# Designing a helical minibinder against CdiI

A surface that mixes acidic and greasy side chains poses a chemical problem: a binder must cover the nonpolar patches without stranding the neighboring charges away from water. Such a site was presented by the ribonuclease toxin immunity protein CdiI from Eubacteriales, whose sequence here may represent a single domain.

Target sequence: MRVSEEKEKYLKLYFEYICFLGELEIGAVKQMAQSKGQGAEYISCSFDPEDEDYKEGYVTLLFWKPADDEDTMIFIENSLFYERLLEVCNAHITKNSNDKELLDGYLNQIKKDLKIS

Starting binder, 66 residues: MTTKEERRERYAKEGGMADINIRRRAQLLAAAAGDPPAISPDPPADAEYFRQGEEMFIAWMRERLA

Folding the sequences together gives this model.
């Protein structure tokens, strides 16, 4: 498996995790906006400069044994992560227009924290 | 400075609201596959509920990574 294909597999899994059963978990987006990261024991994202694994310009994804065969750390470019986040949030808003203002607020904070102009 | 192990431990111990809801949805997925859950849809936050949800979530991730 090429490196770019590995990154895409893990990025896809992270977003499938927050859109479990096809339904976006708004609380996950809220946590990203409030804490510069979001997670569970086996899967998480981080873009908090206070975290040891912080890499400027990247969101860190973590995948842990036994849910993965090996503990895996993936760096995703900020713009790519944000683009995928926008896609899932906008798809949700299309079906649930009452959530637009709330999600747009979280997205704006995340965009600022990821330093995307 | 927070290590990745410290973050994992915090998530495992505290369980974010989003994480709890995702675990409940994983249990509903297993029920939809024809294996009715032993745990009700609105279970108490107890060790048996989280253990079963944890096992289902691990299996779900492993299937996606296979």

All structures and outcomes were computed rather than measured, so any verdict on binding is a prediction.

Initially, the binder's helix 1 lay against target Trp64 and an acidic loop, helix 2 against target Phe20 and Leu21, and helix 3 along target Leu13, Tyr17 and Tyr42. At each step, a script changed the best binder so far, called the template, and the result was compared with that template.

## Step 1: p.Leu29Val

The change p.Leu29Val, in helix 2, scored below the template and was discarded. Leucine had rested on target Phe20 and Leu21, whereas valine made no lasting contact. Distant helix 1 also lost its packing on target Trp64, suggesting that the change disturbed how the binder sat as well as the local fit.

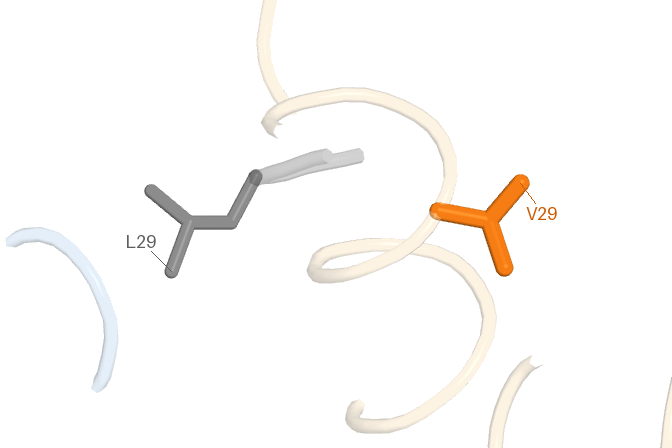
In p.Leu29Val, with the old binder overlaid on the new pose, the old side chain is gray and the new one orange, while no target residue (blue in these close-ups) is near enough to appear. In every panel, a dashed line is a polar contact in that particular model; the text follows the consensus of the predictions, so the two can differ.

## Step 2: p.Asp19Asn

With p.Asp19Asn, in the loop before helix 2, the design scored about level with the template, which was retained. Aspartate had packed on target Ala40, and asparagine only grazed it. Removing a negative charge near an acidic target can ease repulsion, but no net benefit appeared here.

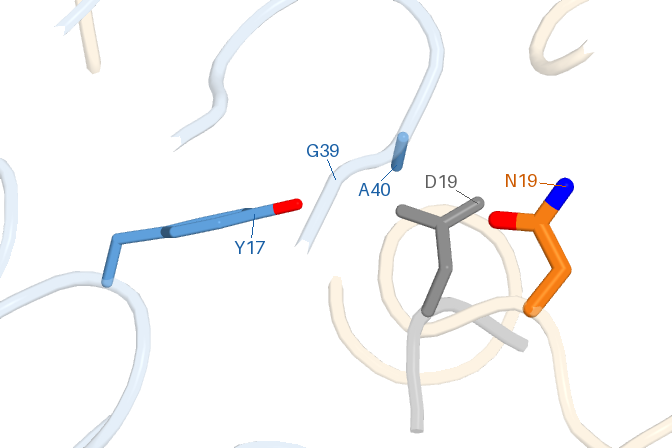
The change p.Asp19Asn is shown with target Tyr17, Gly39 and Ala40.

## Step 3: p.Arg25Tyr, p.Leu29Phe and p.Leu65Asn

Together, p.Arg25Tyr and p.Leu29Phe in helix 2 and p.Leu65Asn in helix 3 scored below the template, and none was kept. Arg25 had formed a salt bridge with target Glu25 and, like Leu29, covered target Phe20 and Leu21. Neither aromatic replacement held a contact. Asn65 hydrogen-bonded to target Glu16 but gave up leucine's packing on target Lys9, Tyr10, Leu13 and Asp68. Lost nonpolar contact plausibly mattered, although no single change could be blamed.

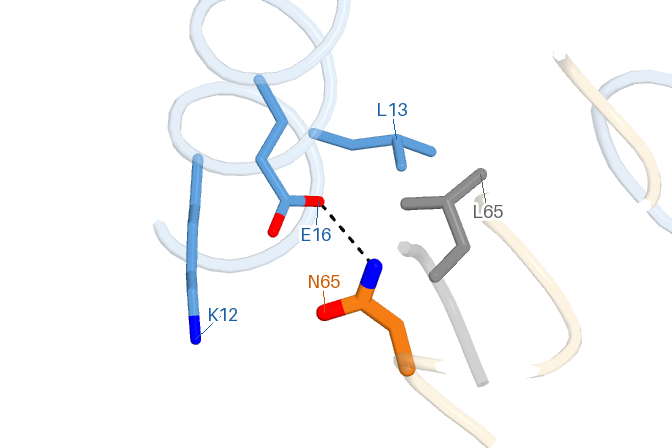
Target Lys12, Leu13 and Glu16 accompany p.Leu65Asn, with the old binder overlaid on the new pose.

## Step 4: p.Ala18Val

The loop change p.Ala18Val scored roughly even with the template and was not adopted. Alanine had touched target Glu25 and Ala28, while valine touched target Tyr17 and Glu25. The larger side chain seemed merely to exchange one neighbor for another.

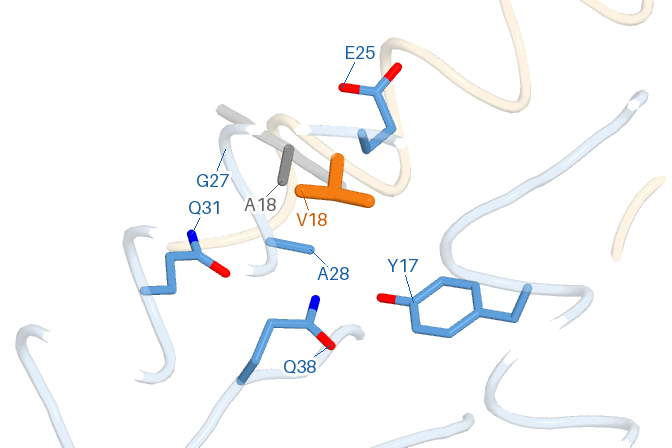
The change p.Ala18Val appears among target Tyr17, Glu25, Gly27, Ala28, Gln31 and Gln38.

## Step 5: p.Leu29Met

Back in helix 2, p.Leu29Met scored below the template, so leucine stayed. Methionine is long and nonpolar, yet it too failed to hold target Phe20 and Leu21, and helix 1 again lost packing on target Trp64. Since smaller, aromatic and flexible replacements had all lost this patch, leucine's particular shape probably suited this template.

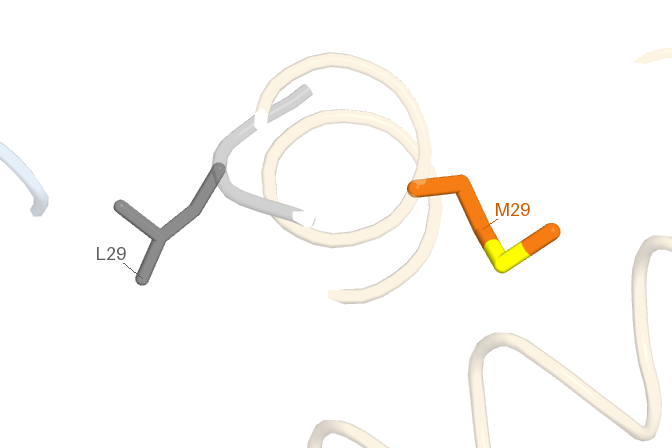
For p.Leu29Met, the old binder is overlaid on the new pose, with no target residue close enough to draw.

## Step 6: p.Arg23Lys

A design carrying p.Arg23Lys in helix 2 scored below the template and was set aside. Arginine had only brushed target Glu41, whereas lysine formed a salt bridge with target Glu25. Meanwhile, binder Arg8 lost its bridge to target Glu41, and binder Glu5 left target Trp64. An exposed ion pair competes with water and may be worth little, but these contacts did not clearly explain the decline.

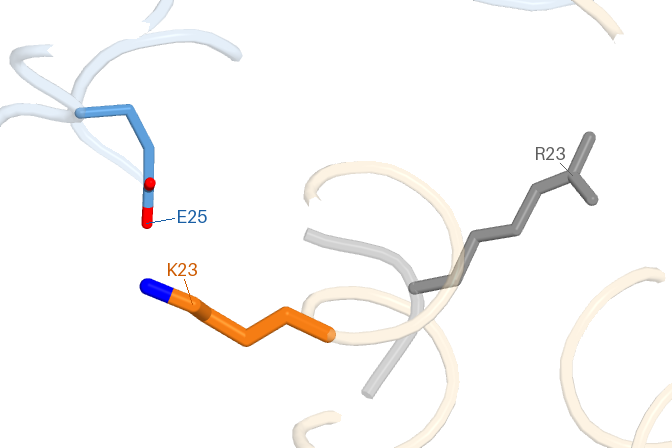
Target Glu25 is drawn beside p.Arg23Lys, with the old binder overlaid on the new pose.

## Step 7: p.Ile58Met

In helix 3, p.Ile58Met scored far below the template and was rejected. Isoleucine had fitted against target Tyr42, Pro66 and Ala67. Methionine lost Ala67, and binder Arg8 parted from target Glu41. A compact, branched side chain may have braced this corner better than a flexible one, though the drop was large for so modest a local difference.

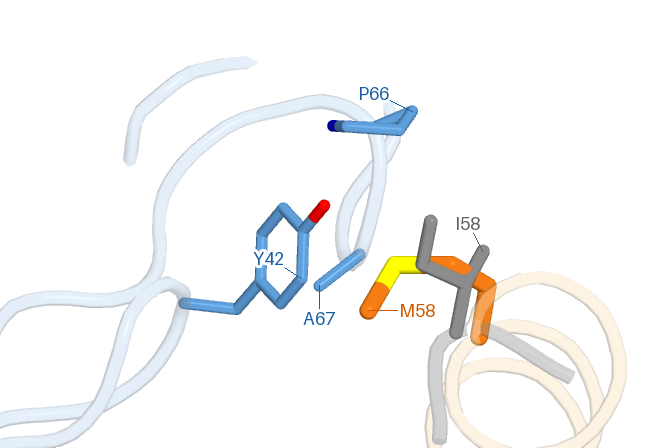
The change p.Ile58Met is shown against target Tyr42, Pro66 and Ala67.

## Step 8: p.Lys4Leu, p.Arg8Asn and p.Asp19Trp

Combining p.Lys4Leu and p.Arg8Asn in helix 1 with the loop change p.Asp19Trp scored below the template, which stood. Lys4 had lain on target Leu62, Trp64 and Met73, while leucine kept Leu62 and met target Glu52 and Asp53. Asn8 still touched target Trp64 but lacked arginine's salt bridge to target Glu41 and its hydrogen bonds to the target backbone. Trp19 lost target Ala40, and the whole pose shifted. Removing positive charges beside acidic residues may have hurt, but the changes were not tested separately.

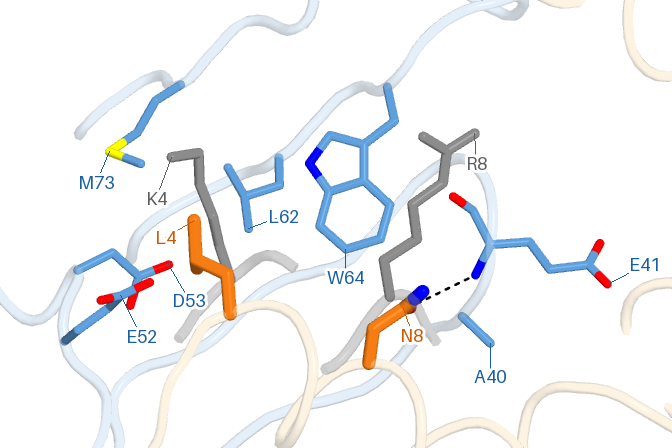
The changes p.Lys4Leu and p.Arg8Asn appear with target Ala40, Glu41, Glu52, Asp53, Leu62, Trp64 and Met73.

## Step 9: p.Met17Phe, p.Asp19Asn and p.Glu54Arg

The loop changes p.Met17Phe and p.Asp19Asn, with p.Glu54Arg in helix 3, scored on a par with the template and were not carried forward. Position 17 had no stable contact before or after, and position 19 lost target Ala40. Arg54 turned a like-charge encounter with target Glu41 into a salt bridge, while keeping the packing on target Tyr42 but not the hydrogen bond. Binder Arg8 lost its own bridge to that glutamate, so the gain may have been only an exchange.

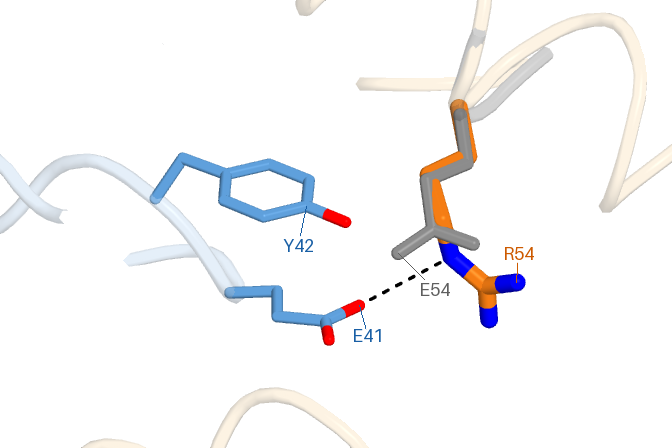
Target Glu41 and Tyr42 are drawn beside p.Glu54Arg.

## Step 10: p.Leu65Phe

At the end of helix 3, p.Leu65Phe scored far below the template and was dropped. Leucine had nestled among target Lys9, Tyr10, Leu13 and Asp68. With phenylalanine, the binder could not be placed reliably, so no new contacts could be trusted. A rigid ring may have been too bulky there.

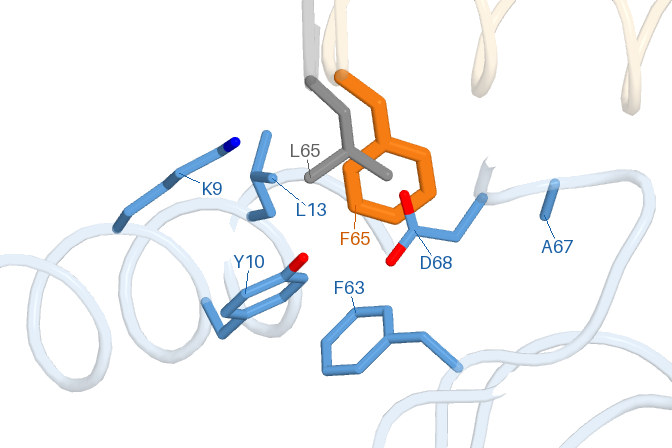
The change p.Leu65Phe is drawn with target Lys9, Tyr10, Leu13, Phe63, Ala67 and Asp68.

## Step 11: p.Asp19Asn, p.Arg24Gly and p.Pro43Asp

The loop changes p.Asp19Asn and p.Pro43Asp, with p.Arg24Gly in helix 2, scored above the template, and all three entered the new template. Asn19 only skimmed target Tyr17 and Ala40, where aspartate had packed on Ala40. Gly24 lightly touched target Phe20, where arginine had held no contact, and position 43 remained out of contact. Binder Leu65 gained a backbone hydrogen bond to target Lys9, while helix 1 lost some contacts. The benefit may have come from altered backbone flexibility, but no single change could be credited, and p.Asp19Asn alone had been neutral.

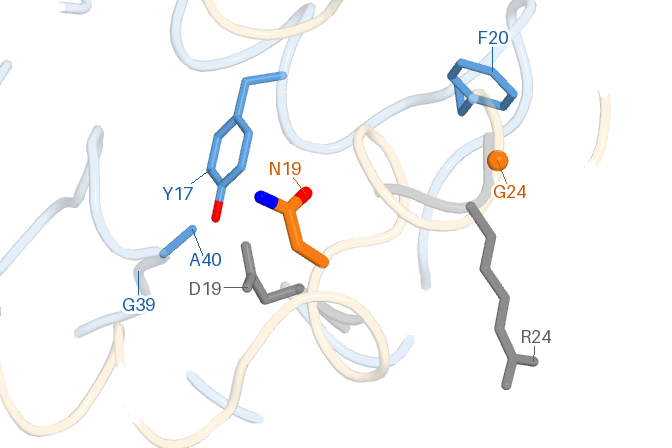
The changes p.Asp19Asn and p.Arg24Gly are shown with target Tyr17, Phe20, Gly39 and Ala40.

## Step 12: p.Leu65Tyr

On this template, p.Leu65Tyr in helix 3 scored far below its parent and was not kept. Tyrosine still packed on target Lys9 but lost the backbone hydrogen bond, along with target Tyr10, Leu13 and Asp68. Binder Phe57 also left target Tyr42. As with phenylalanine, the ring probably fitted poorly.

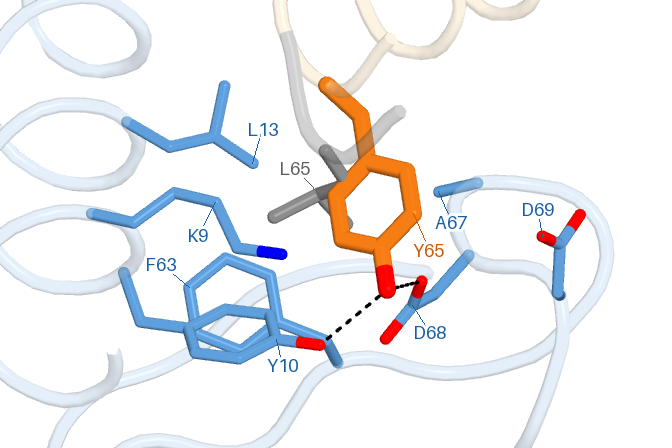
The change p.Leu65Tyr appears with target Lys9, Tyr10, Leu13, Phe63, Ala67, Asp68 and Asp69.

## Step 13: p.Leu65His

The change p.Leu65His, at the same helix end, scored below the template, and leucine remained. Histidine hydrogen-bonded to target Lys9 and Asp68 and packed on both and on Tyr10, but lost leucine's contact with target Leu13. Every replacement with a reliable pose had lost that contact, suggesting that polar bonds could not substitute for a snug aliphatic fit.

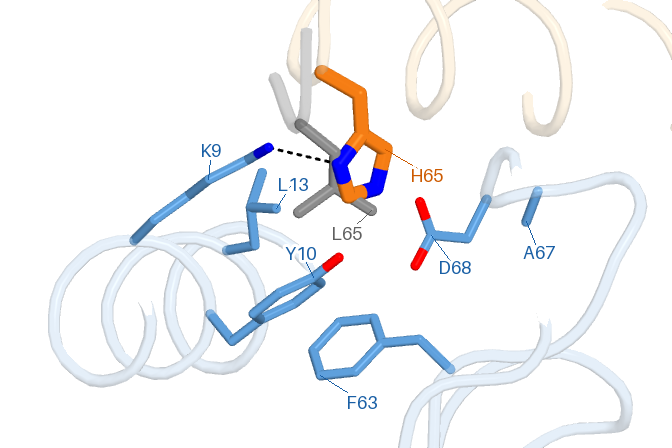
Target Lys9, Tyr10, Leu13, Phe63, Ala67 and Asp68 surround p.Leu65His.

## Step 14: p.Ala38Pro

In the loop between helices 2 and 3, p.Ala38Pro scored above the template and was carried forward. Neither residue had a stable contact with the target, so contacts offered no explanation. Proline restricts backbone rotation and may have stiffened the loop in a useful shape.

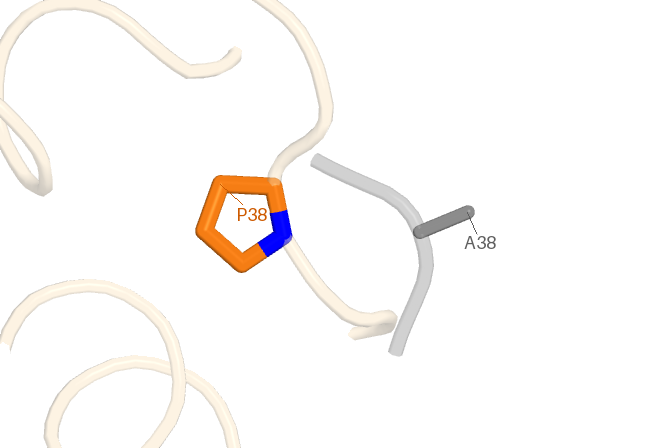
For p.Ala38Pro, the old binder is overlaid on the new pose, and no target residue lies within drawing range.

## Step 15: p.Asn21Tyr

With p.Asn21Tyr in helix 2, the design scored above the template and replaced it. Asparagine had hydrogen-bonded to the backbone of target Tyr17 and Cys19. Tyrosine instead packed on target Tyr17 and Phe20, and covering these aromatic rings plausibly outweighed the lost bonds. Helix 1 adjusted too: binder Arg8 left target Glu41 and formed a salt bridge with target Asp71, while binder Tyr11 reached target Trp64.

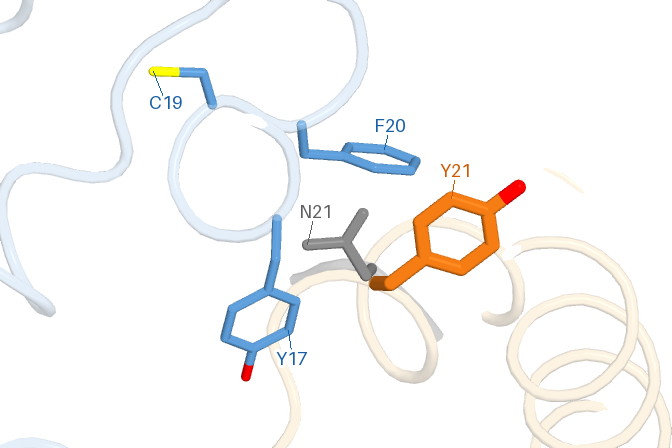
The change p.Asn21Tyr is shown with target Tyr17, Cys19 and Phe20.

## Step 16: p.Ala18Ser

The loop change p.Ala18Ser scored about the same as the template and was left out. Alanine had grazed target Tyr17 and Ala40, and serine packed more firmly on Ala40. However, binder Arg8 lost target Asp71, and binder Tyr11 lost target Ser44 and Trp64. As with valine, the position seemed tolerant but offered no advantage.

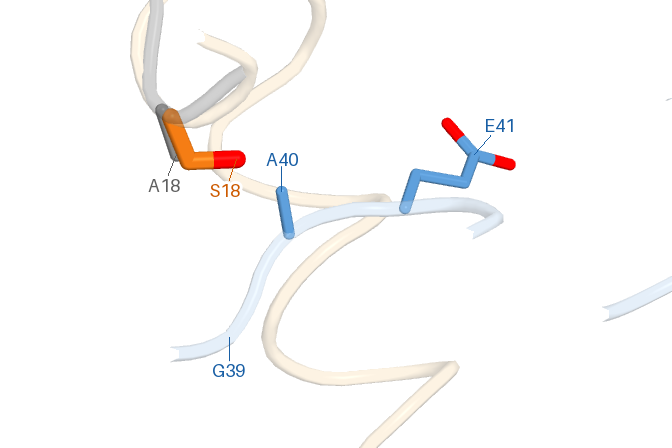
Target Gly39, Ala40 and Glu41 are drawn around p.Ala18Ser.

## What the predictions favor

The best design came from step 15 and carried p.Asp19Asn, p.Asn21Tyr, p.Arg24Gly, p.Ala38Pro and p.Pro43Asp. It scored far above the starting binder, and its interface was predicted with confidence.

Final binder: MTTKEERRERYAKEGGMANIYIRGRAQLLAAAAGDPPPISPDDPADAEYFRQGEEMFIAWMRERLA

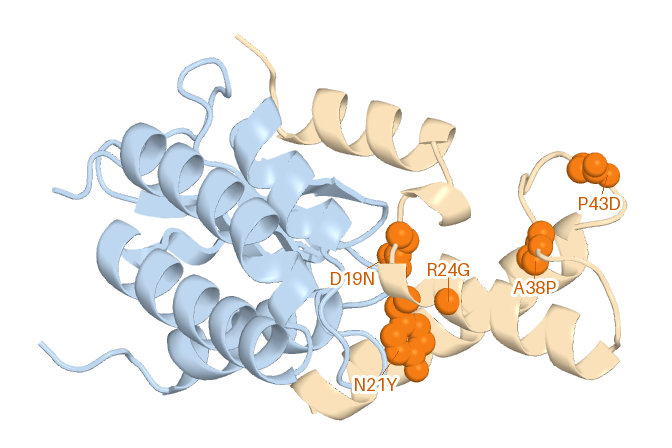
The final complex shows the target in pale blue and the binder in pale orange, with side chains that differ from the start as orange spheres.

The predictions favored a closely fitted nonpolar face on helix 3. Binder Ile58 against target Tyr42, Pro66 and Ala67, and binder Leu65 against target Tyr10 and Leu13, both appeared to need branched aliphatic side chains. Binder Phe57, Trp60 and Met61 completed that face but were never varied. In helix 2, tyrosine was favored at position 21, over target Tyr17 and Phe20. Proline was favored at loop position 38, away from the interface.

Around the nonpolar face, the modeled complex paired binder Arg7 with target Asp51 and Asp53, Arg8 with target Asp71, Arg23 with target Glu25, Arg62 with target Asp69, and Arg64 with target Glu16. Binder Tyr11 covered target Ala40 and Trp64.

The predictions argued against rings or polar groups at binder position 65, methionine at 58 and lysine at 23. They also disfavored replacing Leu29, although it no longer held a contact in the final model. A new salt bridge or hydrogen bond did not by itself predict tighter binding, particularly when fitted nonpolar packing was given up for it.